Antibody substitutions against an ABM domain-containing protein

The target is an ABM domain-containing protein from Actinomycetota: MHAVVARSTINDFERGRQYLREKGIPSISQAPGFVAAQWVRLDEKTGTSMLTFESEEAANAAAEMLRTNPPAGDAVTINSIEVGEVVERV

The starting antibody Fv, with its heavy chain (HC) and light chain (LC) each numbered sequentially: VH: QVHLVQSGSELKKPGASVKVSCKASGYNYTIYNVKWVRQAPGQGLEWMGWINEFIGKTAYAQGFTGRFVFSLDTSVDTAFLEISSLKTEDTGIYYCATRVVDVDKLDEDGSPYEDVWGRGTLVTVSS VL: QSVLTQPPSASGTPGQSVNISCSGSSSKFGKYVVYWYQQLPGTAPKLLIYREKPADSGVPDRFSGSKSDTSASLAISGLRSEDEADYYCATLDLKTLKQLFGGGTKLTVL

Here is the predicted structure of the unmutated complex.
Amino acid sequence: MHAVVARSTINDFERGRQYLREKGIPSISQAPGFVAAQWVRLDEKTGTSMLTFESEEAANAAAEMLRTNPPAGDAVTINSIEVGEVVERV
Amino acid sequence: QVHLVQSGSELKKPGASVKVSCKASGYNYTIYNVKWVRQAPGQGLEWMGWINEFIGKTAYAQGFTGRFVFSLDTSVDTAFLEISSLKTEDTGIYYCATRVVDVDKLDEDGSPYEDVWGRGTLVTVSS
Amino acid sequence: QSVLTQPPSASGTPGQSVNISCSGSSSKFGKYVVYWYQQLPGTAPKLLIYREKPADSGVPDRFSGSKSDTSASLAISGLRSEDEADYYCATLDLKTLKQLFGGGTKLTVL
């Protein structure tokens, strides 16, 4: 099991949350091997997310798509996308 | 409520082609993922493969890598299965399926996911 | 994994419990994601179990799944006449992201 970890700048939280709810979640949840996700607001302008997938190959495919087609226009700017092994979860 | 509406029954002769459609409706977001399943008369389910436009990939099960083509037009949320050079062994019911999120359930406890199947399209291939 | 083996039939009486098995030929079976589908007569399949848990809140808690390194099992407790259906296991190969169905089990409730 592997996760896509993103760090982002939140330029417009309400527009970003609405996009996530109406487009982002329905889209990423259709990615092959998708398991679960969390989008976290660290402060007013800073967000992070963890998107969990069944395998490294599934996580890498989703990460490549997100790097190529960044979401949300200018409401949220993705600063980095990394893929790592999920060591533990409950 | 999300629905997958499949095109009607087809009667074809060996060597012909058929194109089955699968239109998704009842939601306000784009469908990127469609799976296809065949069921021959009196037989079990057979996974044909999937198309996923979120990652821009298509996968075909062994035995479906030649005459079978999946496509997905995300502008009208319609998936297609095209079968060329039809054989009598292609006779069966063809299902499309997807997994969607019910956005109205995002504020509720429990799973917001729904597994959705079309009713199936009967394709009969006979001389 | 090229074949998933299920018993072709199973039976029970109302209130009884039954198990339907699904075994693979690969030693890597335990690393695959396992699905269970129900197909009522004349209808499209419905997903019941995903990763050994009910697929959604609409699935009665009398349906449960388990998995080992070589096999999976669907357990149905408190059988009801409405449970009479065909049941299919399926796997997802985590490397290729390709899927495979078992041959199916016809459950009769007597």
């Amino acid at each position: 099991m592997h996760a896509v970890v993103a760090r982002s700048t939140i330029n417009d939280f309400e527009r970003g949350r609405q996009y996530l709810r109406e487009k982002g979640i329905p889209s990423i949840s259709q990615a092959p091997g998708f398991v679960a996700a969390q989008w976290v607001r660290l402060d007013e302008k800073t967000g992070t997310s963890m998107l969990t997938f069944e395998s490294e190959e599934a996580a890498n495919a989703a990460a490549e798509m997100l790097r190529t087609n960044p979401p949300a226009g200018d409401a949220v700017t993705i600063n980095s996308i990394e893929v790592g092994e999920v060591v533990e979860r409950v | 409520q999300v629905h997958l509406v499949q095109s009607g029954s087809e009667l074809k002769k060996p060597g012909a082609s058929v194109k089955v459609s699968c239109k998704a409706s009842g939601y306000n977001y784009t469908i990127y993922n469609v799976k296809w399943v065949r069921q021959a008369p009196g037989q079990g389910l057979e996974w044909m493969g999937w198309i996923n436009e979120f990652i821009g990939k298509t996968a075909y099960a062994q035995g479906f890598t030649g005459r079978f083509v999946f496509s997905l037009d995300t502008s009208v949320d319609t998936a297609f299965l095209e079968i060329s050079s039809l054989k009598t062994e292609d006779t069966g019911i063809y299902y499309c399926a997807t997994r969607v999120v019910d956005v109205d359930k995002l504020d509720e406890d429990g799973s917001p996911y729904e597994d959705v199947w079309g009713r199936g399209t009967l394709v009969t291939v006979s001389s | 994994q090229s074949v998933l083996t299920q018993p072709p039939s199973a039976s029970g009486t109302p209130g009884q419990s039954v198990n339907i098995s699904c075994s693979g030929s690969s030693s890597k079976f335990g690393k695959y994601v396992v699905y269970w589908y129900q197909q009522l007569p004349g209808t499209a399949p419905k997903l019941l179990i995903y990763r050994e848990k009910p697929a959604d809140s609409g699935v009665p808690d009398r349906f449960s799944g388990s998995k080992s390194d070589t096999s999976a099992s669907l357990a149905i407790s408190g059988l009801r006449s409405e449970d009479e259906a065909d049941y299919y296991c399926a796997t997802l190969d985590l490397k290729t992201l390709k899927q495979l169905f078992g041959g199916g089990t016809k459950l009769t409730v007597l």

All structures and binding outcomes here are computed predictions, and none comes from an experiment.

1. Problem: With the starting design as the baseline, what does HC Y32A in CDR-H1 do? Solution: The design is expected to be a weaker binder. HC Y32 packs against target helix residues S27 and Q30, and its backbone hydrogen-bonds to Q30. The alanine design has no reliable pose. Alanine keeps the backbone groups, so losing the ring's packing is the likely cost.

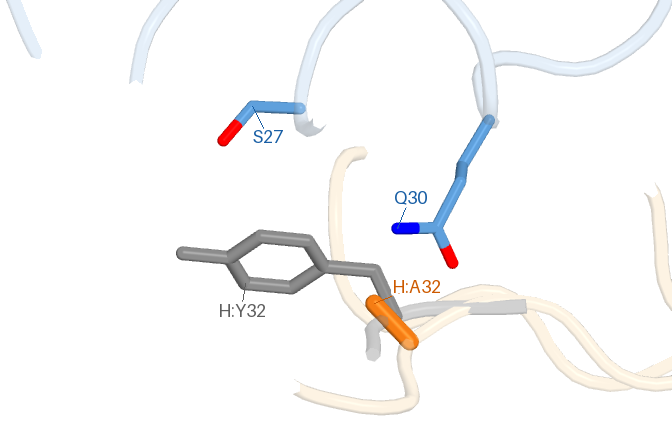
HC Y32A beside target S27 and Q30, with the old side chain gray, the new one orange and target residues blue. Dashes in these pictures mark polar contacts in a single prediction; the text goes by what most predictions agree on, which may be fewer bonds.

2. Problem: How does HC I55W in CDR-H2 compare with the baseline? Solution: It is predicted to be tolerated, with no clear gain. Isoleucine touches target P32 and A61, and tryptophan extends this to A31 and A58. Elsewhere, HC V101 reaches target S29, HC Y113 bonds to the target V35 backbone, and LC L97 meets target P32. There seems to be room for a large ring, but the added contacts bring no benefit and the baseline stays.

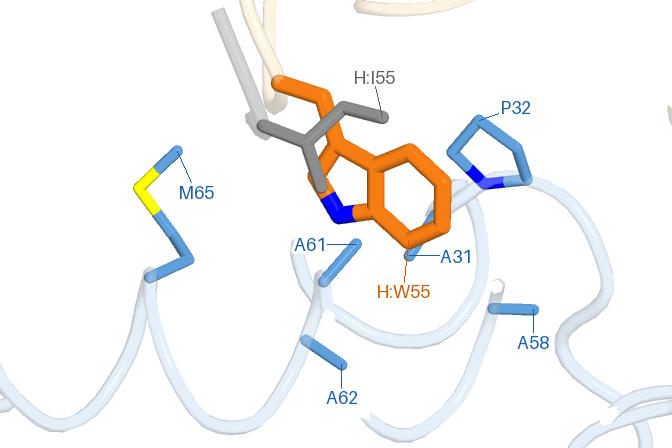
HC I55W with target A31, P32, A58 and A61.

3. Problem: What follows from HC Y29F/R99N, in CDR-H1 and CDR-H3? Solution: The pair is predicted to be severely damaging. In the baseline, HC Y29 rests on target P26, while HC R99 only grazes target Q30. The new design, lacking a hydroxyl and a positive charge, cannot be placed with confidence. Either loss could be responsible.

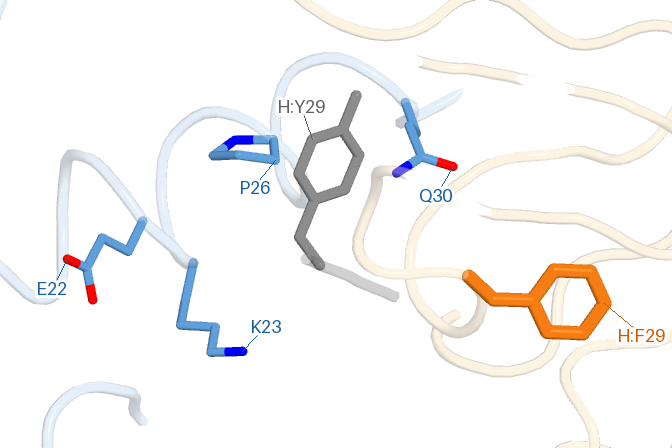
HC Y29F overlaid on the baseline pose, near target E22, K23, P26 and Q30.

4. Problem: How does the CDR-H3 pair HC R99S/V101E fare? Solution: A weaker binder is expected. HC V101 packs on target I25, and HC R99 has only its marginal contact with target Q30. No dependable pose emerges after the change. A carboxylate would be a poor partner for nonpolar I25, but removing the arginine might also disturb the loop.

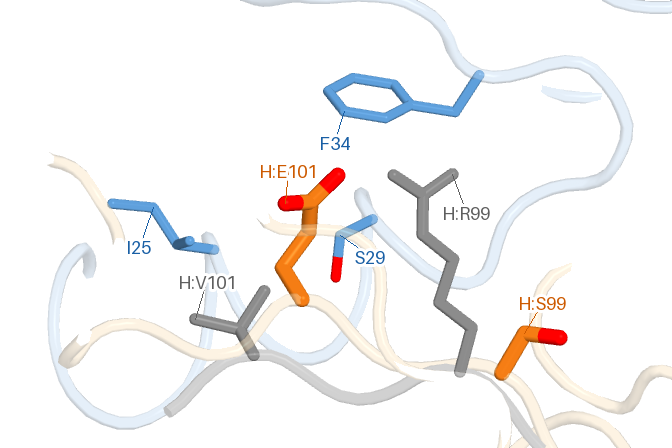
HC R99S/V101E with target I25, S29 and F34.

5. Problem: What is the effect of HC Y32N? Solution: This substitution is predicted to be damaging. The tyrosine's contacts with target S27 and Q30 give way to an uncertain pose. Asparagine offers hydrogen bonding, yet it loses out as alanine does, suggesting that this position needs a broad packing surface even against polar partners.

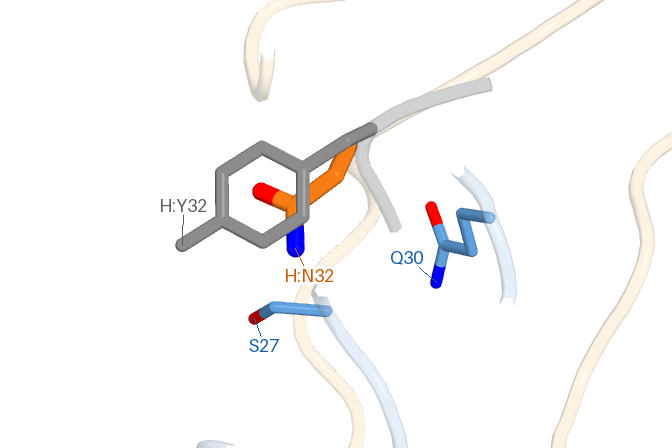
HC Y32N next to target S27 and Q30.

6. Problem: What happens when HC Y29W is combined with the framework substitution LC Y50L? Solution: Together they are predicted to be tolerated, and the baseline is unchanged. HC Y29 packs on target P26 and LC Y50 hydrogen-bonds to target E54, whereas neither replacement holds a lasting contact. Meanwhile, HC V101 gains target S29 and the HC V103 backbone bonds to target R21, which may offset those losses.

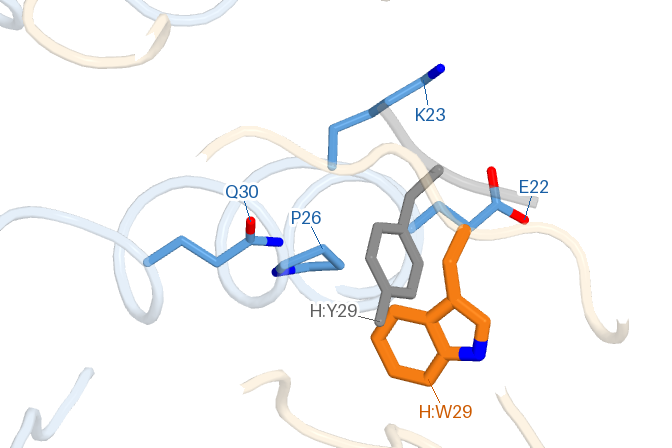
HC Y29W near target E22, K23, P26 and Q30.

7. Problem: Does HC E53Q in CDR-H2 alter predicted binding? Solution: The design is expected to bind about as well as the baseline, which is retained. Neither glutamate nor glutamine stays in contact with the target, so this charge probably matters little. New packing of HC N33 on target Q30 and LC L97 on target P32 makes no evident difference.

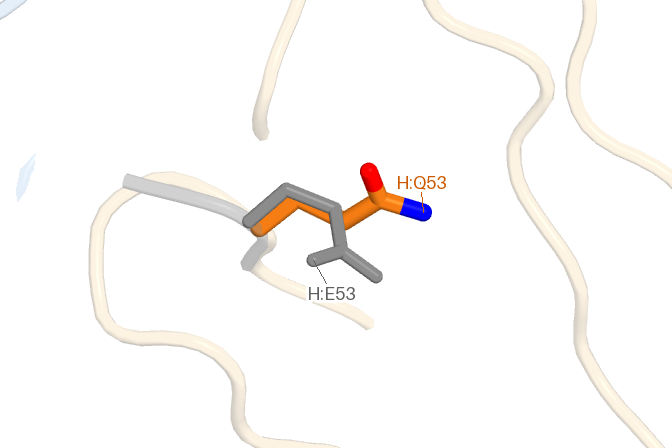
HC E53Q, with no target residue close enough to draw.

8. Problem: What does HC I31R in CDR-H1 do? Solution: It gives what is expected to be a weaker binder. Isoleucine just brushes target Q30, and the arginine design has no trustworthy pose. So slight a contact does not explain the result, though a long, charged side chain might unsettle neighboring HC T30, Y32 and N33, whose backbones all bond to target Q30.

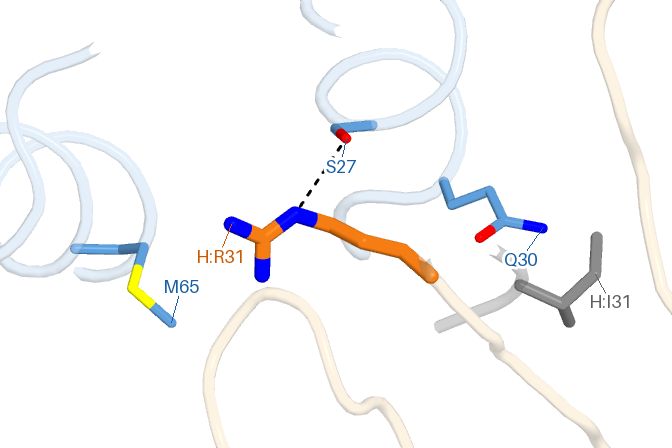
HC I31R with target S27, Q30 and M65.

9. Problem: How does HC Y29F/L106P compare with the baseline? Solution: A much weaker binder is expected. HC Y29 lies against target P26, and HC L106 in CDR-H3 against target R21 and I25. With both replaced, the pose is unresolved. Proline restricts the backbone and could distort CDR-H3. However, HC Y29F also appears in design 3 and is never tested alone, so its share remains unknown.

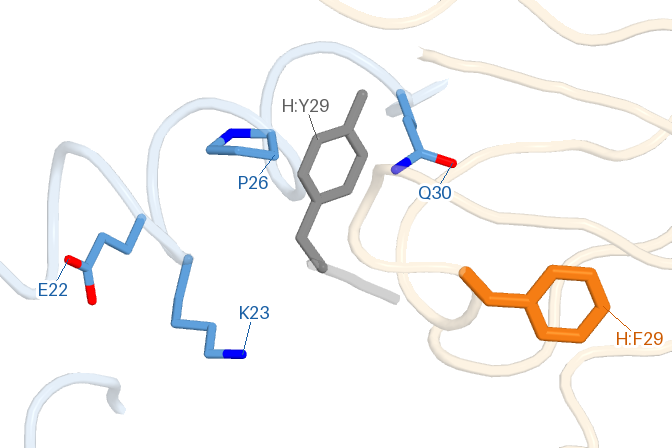
HC Y29F superimposed on the baseline pose, with target E22, K23, P26 and Q30.

10. Problem: What is the result of HC V103W in CDR-H3? Solution: The substitution is predicted to be highly damaging. Valine sits at the edge of contact with target R21 and P26, and the tryptophan design finds no convincing pose. The bulky ring may crowd the target helix or reshape the loop. A light contact need not mean spare room.

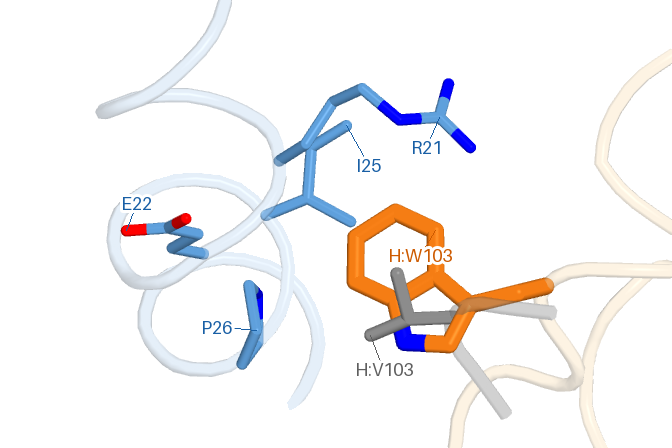
HC V103W beside target R21, E22, I25 and P26.

11. Problem: How does HC Y29E fare? Solution: It is predicted to be advantageous and becomes the baseline. Glutamate packs on target P26 as tyrosine did, so that contact needs no ring. Elsewhere, HC V100 gains target Q30, HC V101 gains target S29, and HC Y113 bonds to the target V35 backbone. Better seating of CDR-H3 may contribute, although similar contacts bring no gain in design 2.

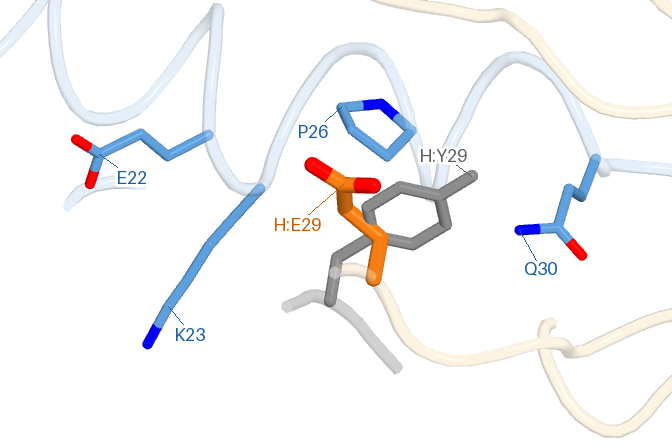
HC Y29E with target E22, K23, P26 and Q30.

12. Problem: On the baseline carrying HC Y29E, what follows from HC V100L in CDR-H3 with LC R51Y in CDR-L2? Solution: This design is expected to be a far weaker binder. HC V100 packs on target Q30, and LC R51 forms a salt bridge with target E54. The new pose is too uncertain to read. Tyrosine cannot supply the positive charge, and leucine may crowd Q30, but the two effects cannot be separated.

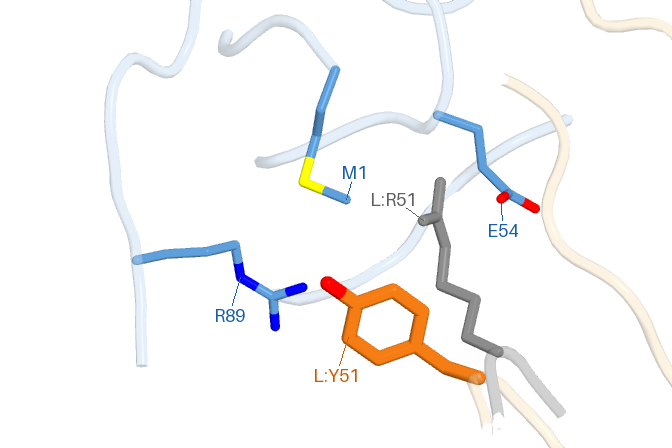
LC R51Y laid over the baseline pose, near target M1, E54 and R89.

13. Problem: What does HC L106Y do together with LC V33L in CDR-L1? Solution: The combination is predicted to be tolerated and does not replace the baseline. HC Y106 gives up leucine's packing on target I25, while LC L33 touches target E54 as valine did. Contact with target P26 is lost by HC V103 and gained by HC Y27, and HC E29 packs and forms a salt bridge with target K23. These gains and losses may roughly cancel.

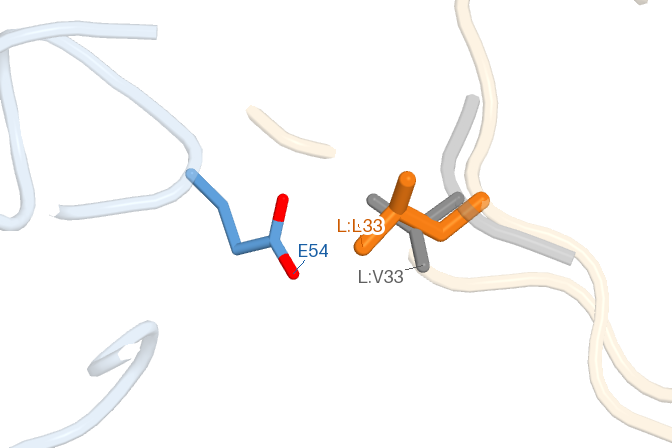
LC V33L next to target E54.

14. Problem: What is the effect of HC Y113R in CDR-H3? Solution: A stronger binder is expected, and this substitution joins HC Y29E in the baseline. Tyrosine packs on target F34 and hydrogen-bonds to the backbone of target V35. Arginine keeps the packing but bonds to the F34 backbone instead, while HC Y27 gains target P26. Arginine's flexible chain and hydrogen-bond donors plausibly suit a site offering both an aromatic ring and accessible backbone.

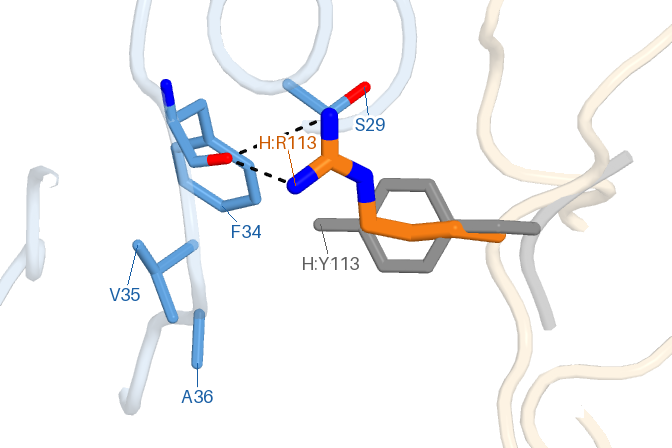
HC Y113R with target S29, F34, V35 and A36.

15. Problem: How does HC E29Y, restoring the original residue, fare alongside LC L94T in CDR-L3? Solution: The pair is predicted to be advantageous and is carried forward. In this baseline, HC E29 packs on target E22, K23 and P26; tyrosine retains E22 and P26. LC T94 keeps leucine's packing on target E54 and its backbone bond to target S55. LC K95 gains target E57, and HC Y27 leaves target P26. A smaller, polar threonine may suit this acidic region, but neither substitution can be credited alone.

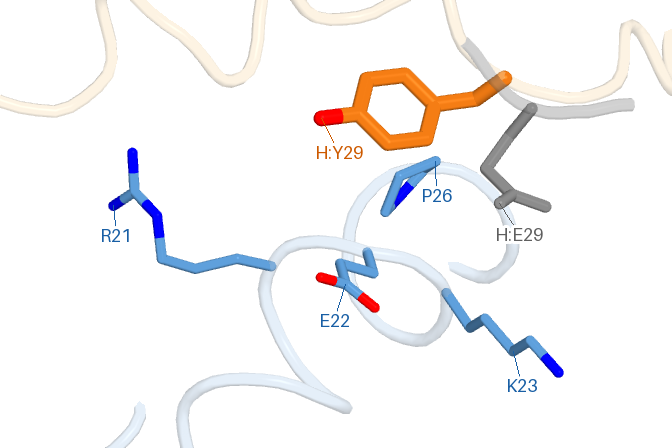
HC E29Y near target R21, E22, K23 and P26.

The best design is design 15, which differs from the start only by HC Y113R and LC L94T: VH: QVHLVQSGSELKKPGASVKVSCKASGYNYTIYNVKWVRQAPGQGLEWMGWINEFIGKTAYAQGFTGRFVFSLDTSVDTAFLEISSLKTEDTGIYYCATRVVDVDKLDEDGSPREDVWGRGTLVTVSS VL: QSVLTQPPSASGTPGQSVNISCSGSSSKFGKYVVYWYQQLPGTAPKLLIYREKPADSGVPDRFSGSKSDTSASLAISGLRSEDEADYYCATLDTKTLKQLFGGGTKLTVL

It is expected to be a much stronger binder than the starting design, with moderate confidence in its modelled interface.

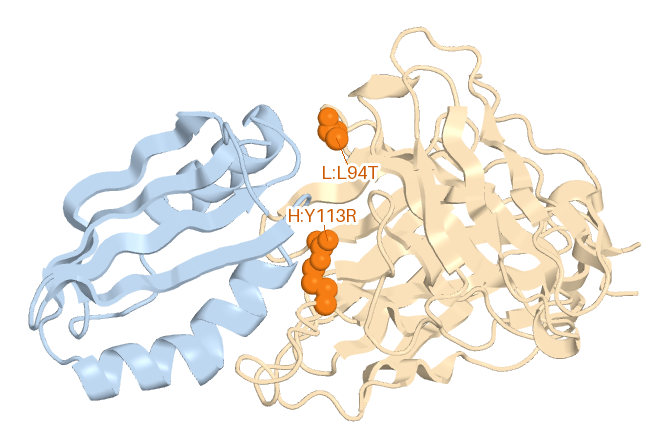
The final complex, with the target pale blue, the binder pale orange and side chains that differ from the start as orange spheres.

Against this target, the predictions favor a grip centered on target Q30, with backbone hydrogen bonds from HC T30, Y32 and N33 and a broad ring at HC position 32. Nonpolar HC W50, F54 and I55 cover the neighboring patch of target I28, A31, P32 and M65, although F54 and W50 are never varied. Compact valines at HC positions 100, 101 and 103 lie along the target helix, and arginine is preferred to tyrosine at HC position 113, against target F34. Around target E54, the favored design keeps positively charged LC R51 and has threonine at LC position 94. HC positions 53 and 55 allow some change, and the preference at HC position 29 may depend on the accompanying substitutions.

The predictions argue against alanine or asparagine at HC position 32, arginine at HC position 31 and tryptophan at HC position 103. HC Y29F, R99N, R99S, V100L, V101E and L106P, and LC R51Y, also call for caution, though each is seen only in a pair. Extra contacts alone do not ensure stronger predicted binding.